# Nanobody binding to a Thermithiobacillus DUF167 protein

The target is a DUF167 domain-containing protein from Thermithiobacillus. Its site combines a helical stretch near the C-terminus with nearby strand and loop residues.

Target sequence: MSQAAPAPYRWVAGDLILSVHVQPGAKRTQVAGLHAGAVKIRLQARPVEGAANAALIAFLAEQFGLPRKAVQILQGESSREKRLRLRTPAPERVAAVLQSWVLQA

Starting nanobody (VHH): EVQLQESGGGLVQAGGSLRLSCAASGSTFSRYSVGWYRQAPGKQREVVAVILGDGIPFYVDSVKGRFTISRDNAKNTVYLQMNSLKPEDTAVYYCNVADLRVLRVIEWGKGTLVTVSS

Here is the predicted structure of the unmutated complex.
Amino acid sequence: MSQAAPAPYRWVAGDLILSVHVQPGAKRTQVAGLHAGAVKIRLQARPVEGAANAALIAFLAEQFGLPRKAVQILQGESSREKRLRLRTPAPERVAAVLQSWVLQA
Amino acid sequence: EVQLQESGGGLVQAGGSLRLSCAASGSTFSRYSVGWYRQAPGKQREVVAVILGDGIPFYVDSVKGRFTISRDNAKNTVYLQMNSLKPEDTAVYYCNVADLRVLRVIEWGKGTLVTVSS
Repeated sequence: MSQAAPAPYRWVAGDLILSVHVQPGAKRTQVAGLHAGAVKIRLQARPVEGAANAALIAFLAEQFGLPRKAVQILQGESSREKRLRLRTPAPERVAAVLQSWVLQA
Repeated sequence: EVQLQESGGGLVQAGGSLRLSCAASGSTFSRYSVGWYRQAPGKQREVVAVILGDGIPFYVDSVKGRFTISRDNAKNTVYLQMNSLKPEDTAVYYCNVADLRVLRVIEWGKGTLVTVSS
């Protein structure tokens, strides 16, 4: 395959599907580039499943200007590798967030 | 690979206008995002405007209505039209090219100085 790797995100009918790799137990929540094609996110949360998932949902909701209920884990609730659905984020907000993450990485 | 060169900086009186250019060489960048950033003395670099490969622009509030980002894919060039300039717009302006599919900056430009006198 000579084509570029697929993006860690895609649009599906106005929703954003995002692939992440989470690292709980960090002092501050921050995006740290990619890990195996997923957005690597260091989370300020205890390294237990419920706390990490809640922190991830809160972080993404804040970043994309969404209520927490609009952020849903589709796959990987018990895994560091997760796929999430963000319901109807504004496209210009998505552009700003992704550009900000590029600079942090 | 991609190399970037900013141009169009200079000294201008408050209320004036400048047009910055960010020209890419080596390969086409029409599918990448292009961002303009600025850094004033003693301050951190901040985003000014971004234009995505699909043409969606983003502006920070402090420049909205005054600055316009545009791209000419035939020339591999992105422009920043800066109108109604204020002394607080004084900074070195940098462009970058990024691939949002892999969340990486491809290249930064070297910067062009804009000085707005009162």

All structures and binding effects described here are computed, and none is measured. Numbering runs sequentially along each chain, without an antibody scheme. Each mutant is made from the incumbent, the best design so far, and compared with it.

## 1. R104->L

The likely effect of R104->L is that binding gets weaker. This CDR3 arginine only grazes target V102, yet with leucine the binder cannot be placed reliably. So faint a contact does not explain the loss. The starting design remains the incumbent.

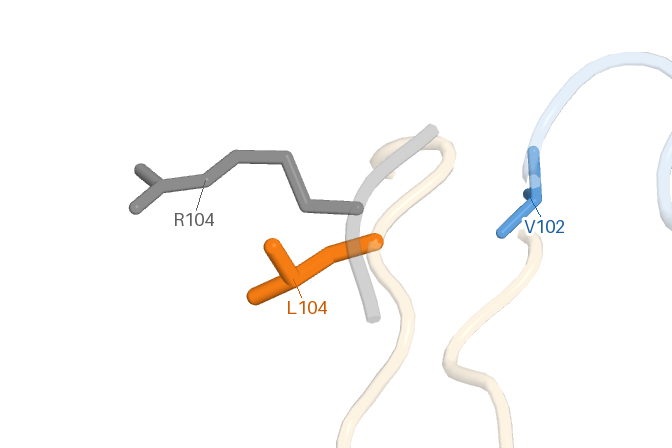
R104->L beside target V102, with the old side chain gray, the new one orange and the target blue. These views use one predicted model apiece and draw its polar contacts as dashes; the discussion ignores those that don't recur across predictions.

## 2. F58->G, A98->R, L100->R

With F58->G, A98->R and L100->R, the binder is expected to bind far less tightly. In the incumbent, F58 of CDR2 rests on target A96, while in CDR3 A98 brushes target Q99 and V102, and L100 lies against target L98. The mutant has no dependable pose and is dropped. Losing a ring and adding charges at a largely nonpolar surface could both hurt.

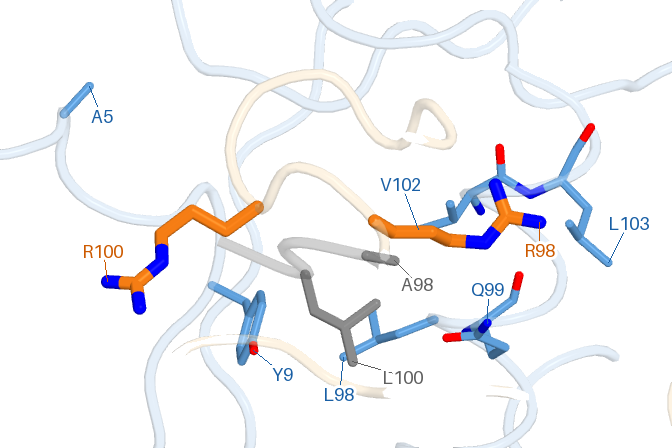
L100->R and A98->R laid onto the earlier pose, near target Y9, L98, Q99 and V102.

## 3. P57->Q, I106->L

The mutant carrying P57->Q and I106->L has greatly enhanced predicted binding. P57 in CDR2 has no lasting target contact, and glutamine just reaches target E92. Position 106 in CDR3 makes no stable contact before or after. These contacts explain little, though either swap might alter loop shape. Both carry forward.

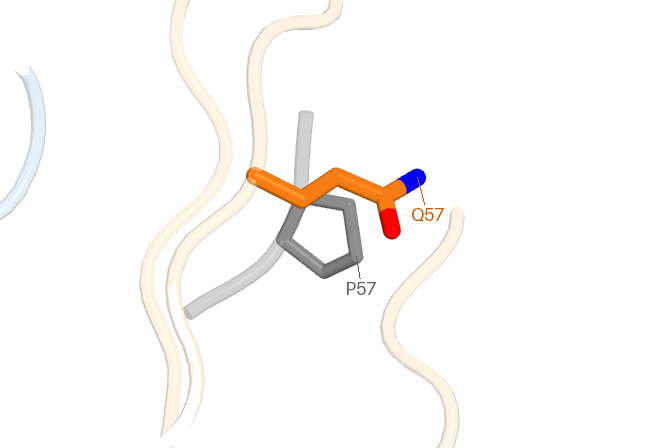
P57->Q, with no target residue close enough to draw.

## 4. V102->R

Applied to the incumbent, V102->R favors binding in the model. The CDR3 valine only brushes target L34, whereas arginine also skims target A5 and P6. Binder L100 gains packing on target V102 as well. The longer side chain may help settle CDR3 beside the target's N-terminal loop. The swap is kept.

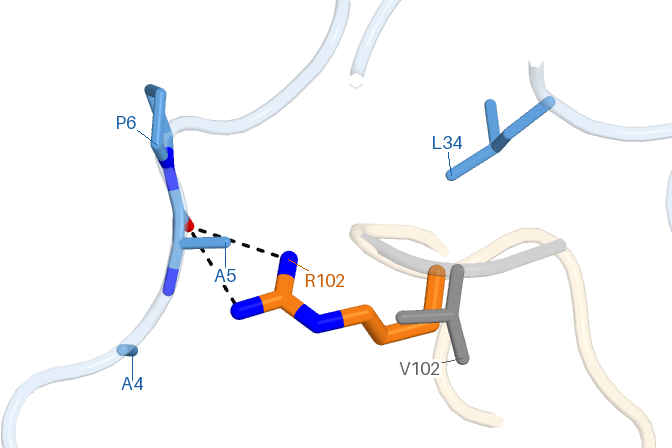
V102->R near target A4, A5, P6 and L34.

## 5. L103->A

L103->A appears highly detrimental to predicted binding. The CDR3 leucine nestles against target L34, V39 and V102, but alanine retains only L34. A methyl group is probably too small to fill this hydrophobic patch, and new packing of binder I56 on target W11 does not compensate. Leucine stays.

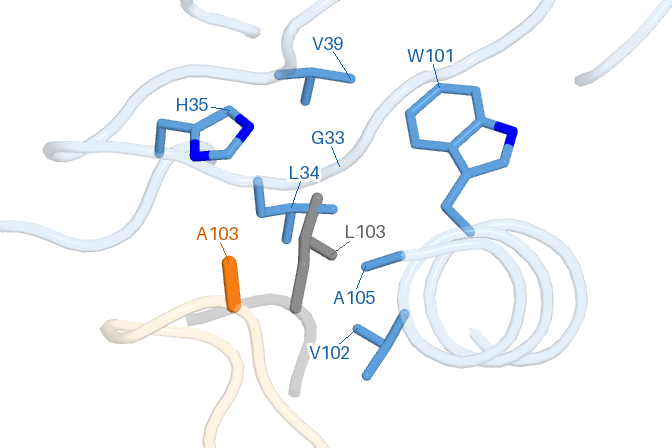
L103->A amid target residues including L34, V39 and V102.

## 6. V105->W

V105->W is likely to make binding much weaker. Either side chain at this CDR3 position meets target V102. With tryptophan, however, binder L100 loses its packing on that residue, while binder I56 picks up target E92. The bulky indole may disturb how the loop sits. Valine is retained.

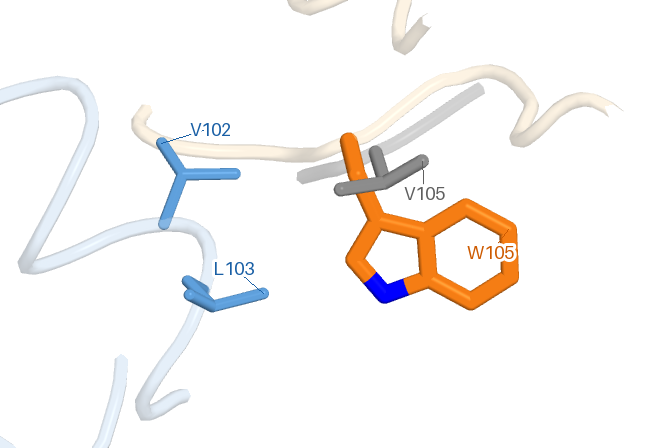
V105->W beside target V102 and L103.

## 7. L100->F

With L100->F, the binder is expected to bind less tightly. Leucine contacts target L98 and V102, and the ring adds target Y9 and Q99. Binder L103 also gains target G33. Broader contact brings no advantage here, for reasons the structure leaves unclear. The incumbent stands.

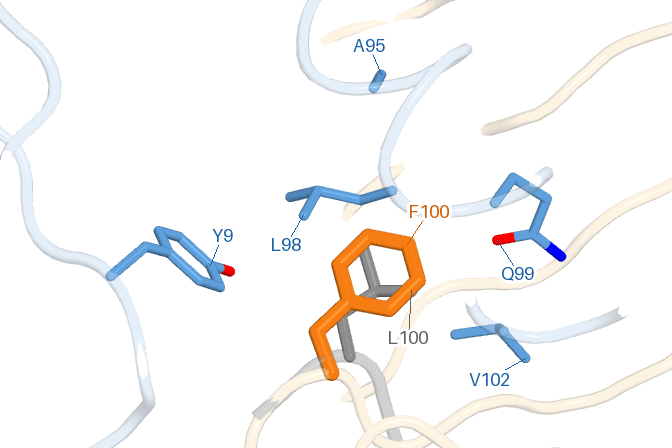
L100->F among target Y9, A95, L98, Q99 and V102.

## 8. R101->I

Mutant R101->I shows diminished binding in the model. Both side chains at this CDR3 position lie against target A7, so the contacts offer no explanation. One possibility is that a beta-branched residue suits the loop less well. Arginine stays.

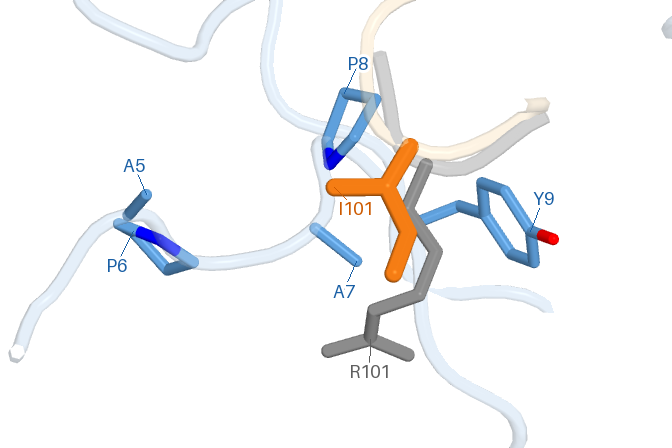
R101->I alongside target A5 through Y9.

## 9. D99->S, L100->F, R104->L

Applied to the incumbent, D99->S, L100->F and R104->L are predicted to disfavor binding strongly. Within CDR3, D99 has no persistent target contact, while serine grazes target V102, as either residue at 104 does. F100 again adds target Y9 and Q99, and binder Y37 gains packing on target Q99. Aspartate might support the loop's shape, but its role is not isolated. The mutant is dropped.

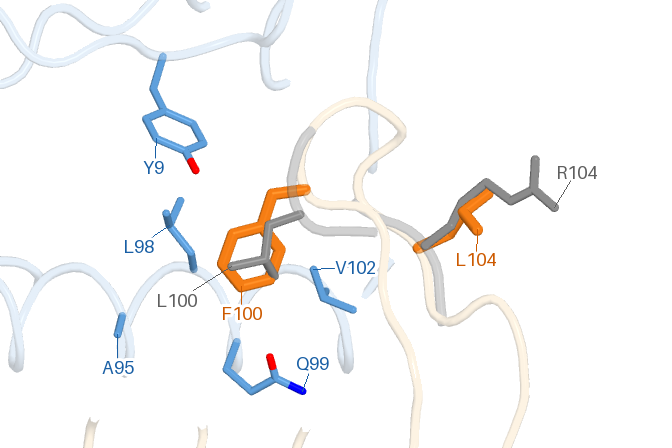
L100->F and R104->L near target Y9, L98, Q99 and V102.

## 10. S33->Q, N96->Y, L103->R

Together, S33->Q, N96->Y and L103->R appear very detrimental to modelled binding. Binder S33 (CDR1) and N96 (CDR3) both hydrogen-bond to target Q99, and binder L103 covers target L34, V39 and V102. No reliable pose emerges for the mutant. Crowding the glutamine and putting charge into a hydrophobic patch are both plausible causes. None of the swaps is kept.

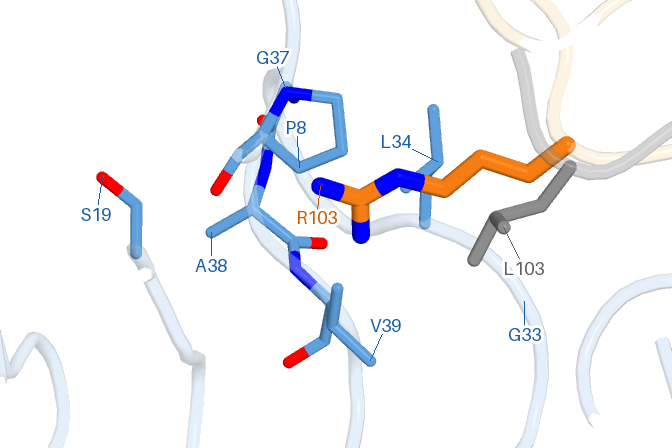
L103->R laid onto the earlier pose, near target P8, G33, L34 and V39.

## 11. I56->T

The likely effect of I56->T is that binding gets neither stronger nor weaker. Both residues at this CDR2 position sit against target P91. Threonine is also beta-branched, which may be enough to preserve the fit. The incumbent keeps isoleucine.

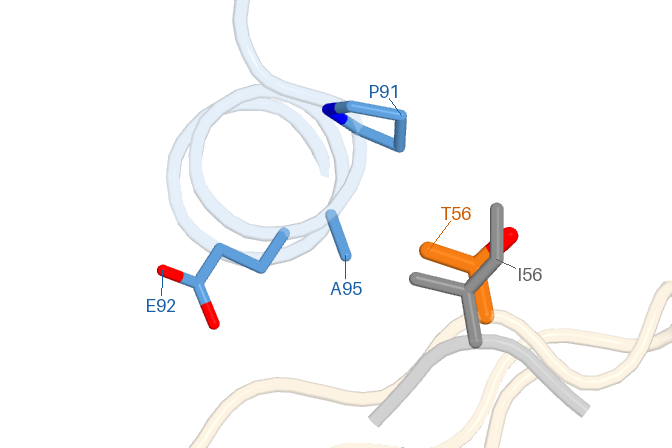
I56->T beside target P91, E92 and A95.

## 12. L52->T, L100->F, R104->L

With L52->T, L100->F and R104->L, the binder is expected to bind more tightly. T52 in CDR2 keeps leucine's packing on target A95, F100 adds target Y9 and Q99 to L98 and V102, and position 104 still only skims target V102.

Each CDR3 swap fares worse alone, and the pair fares far worse with D99->S, so context seems to matter. A smaller residue at 52 might make room for the ring, but L52->T is not tested alone. All three swaps carry forward.

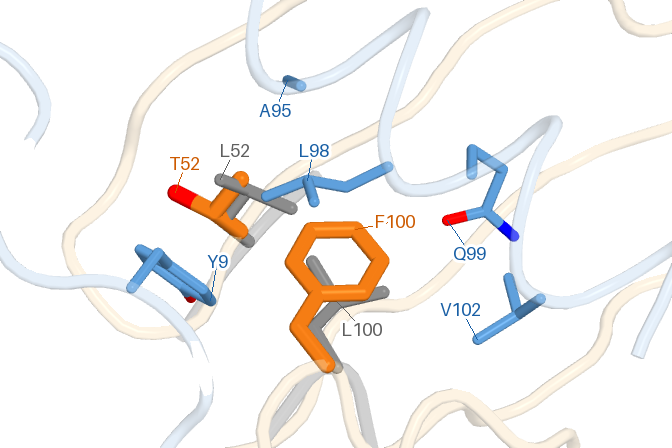
L100->F and L52->T near target Y9, A95, L98, Q99 and V102.

## 13. R101->Y

In mutant R101->Y, predicted binding is roughly preserved. Arginine lies on target A7, whereas tyrosine meets target Y9. Binder L103 meanwhile trades target V39 for W101. These exchanges may cancel out, and the incumbent is unchanged.

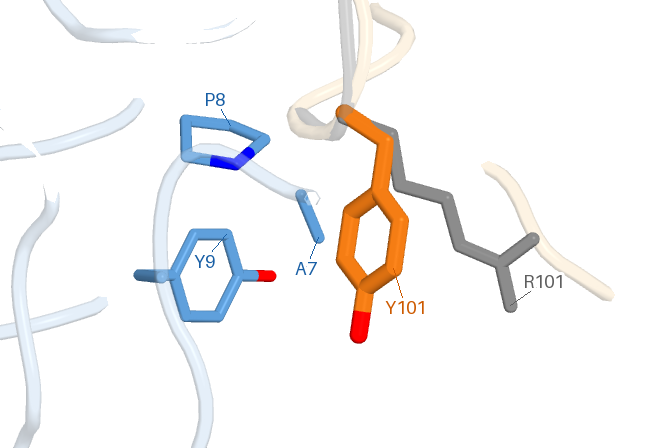
R101->Y beside target A7, P8 and Y9.

## 14. G35->A

Applied to the incumbent, G35->A is computed to favor binding. This CDR1 glycine hardly reaches target Q99, while alanine packs against it. The added methyl probably fills a small gap beside the glutamine. Although binder L103 loses its packing on target V102, the mutant becomes the incumbent.

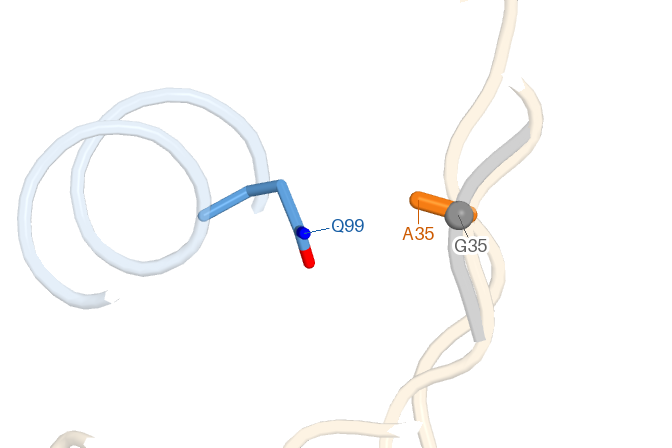
G35->A next to target Q99.

## 15. F100->L, R102->V, L104->R

Restoring starting residues through F100->L, R102->V and L104->R appears detrimental to predicted binding. Position 100 keeps target L98 but loses Y9, Q99 and V102. Valine at 102 sits more snugly on target L34, position 104 still grazes target V102, and binder L103 gains target W101 and V102. Losing the ring or the previously helpful R102 could outweigh those gains. The incumbent stands.

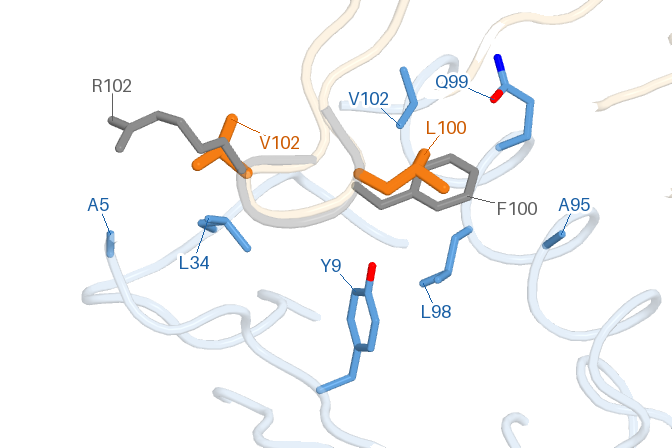
F100->L and R102->V near target Y9, L34, L98, Q99 and V102.

## 16. I56->V, F58->K, L103->W

I56->V, F58->K and L103->W are likely to weaken binding. The binder adopts a different pose. Position 56 leaves target P91 and E92 to brush target L103. Position 58 moves from target E92 and A96 to target V102 and L103, and hydrogen-bonds to the backbone of target A105. Position 103 abandons target L34 and V39 for R93, A96, V97 and S100. Tryptophan may be too large for the original patch, though the CDR2 swaps could also drive the move. The mutant is dropped.

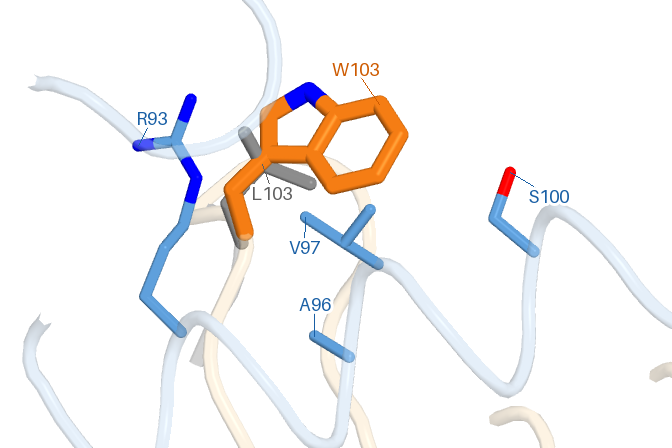
L103->W near target R93, A96, V97 and S100, with the old binder laid onto the new pose.

## 17. V50->Q, D99->K

With V50->Q and D99->K, the binder is expected to bind much less tightly. In the incumbent, V50 of CDR2 presses on target Q99 and D99 lightly touches target V102. The mutant cannot be placed with confidence and is set aside. A longer polar residue may crowd target Q99, or the charge reversal may unsettle CDR3.

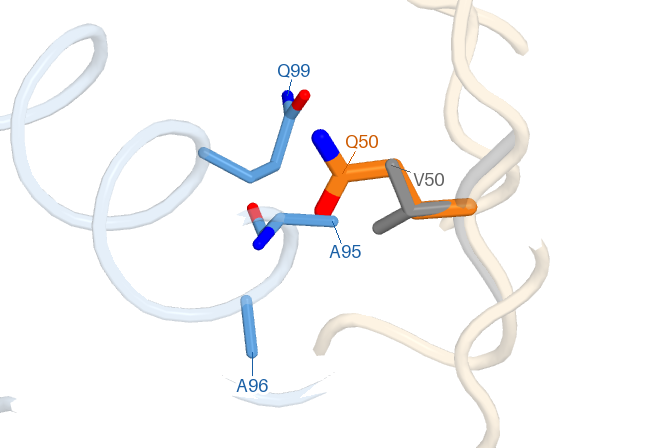
V50->Q laid onto the earlier pose, near target A95, A96 and Q99.

## 18. S33->D, V50->K, I56->A

The mutant with S33->D, V50->K and I56->A has sharply diminished predicted binding. The swaps replace a hydrogen-bond partner (S33) and a packing partner (V50) of target Q99, and shorten the side chain lying on target P91 and E92. No trustworthy pose results, perhaps because charges fit poorly around the enclosed glutamine. The incumbent stays.

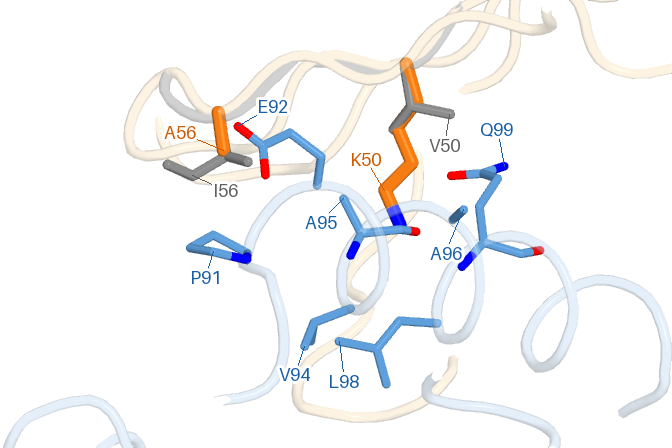
V50->K and I56->A laid onto the earlier pose, near target P91, E92, A95 and Q99.

## The best design and what the target wants

Mutant 14 is the best overall, with a confidently modelled interface and far better predicted binding than the start. It carries G35->A, L52->T, P57->Q, L100->F, V102->R, R104->L and I106->L.

Final sequence: EVQLQESGGGLVQAGGSLRLSCAASGSTFSRYSVAWYRQAPGKQREVVAVITGDGIQFYVDSVKGRFTISRDNAKNTVYLQMNSLKPEDTAVYYCNVADFRRLLVLEWGKGTLVTVSS

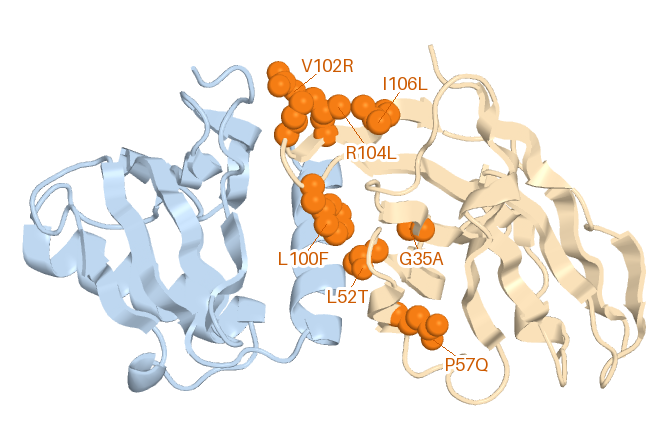
The final complex, with the target pale blue, the binder pale orange and side chains that differ from the start as orange spheres.

The predictions favor enclosing target Q99 with uncharged residues: binder S33, Y37 and N96 for hydrogen bonds, and compact A35 and V50 for packing. They also favor well-fitted hydrophobic contacts, with binder L103 on target L34 and V39, binder A98 and V105 on target V102, and framework Y37 and W108 on target L103. Binder I56 and F58 cover target P91, E92 and A96.

At the binder's edges, arginine is favored at 102, position 56 tolerates threonine, and position 101 accepts arginine or tyrosine over isoleucine. Q57 with L106, and T52 with F100 and L104, are supported only as sets.

The predictions argue against alanine at binder position 103 and tryptophan at 105. On the less direct evidence of combined swaps, they also argue against new charge or bulk around target Q99 or in the patch formed by target L34 and V39.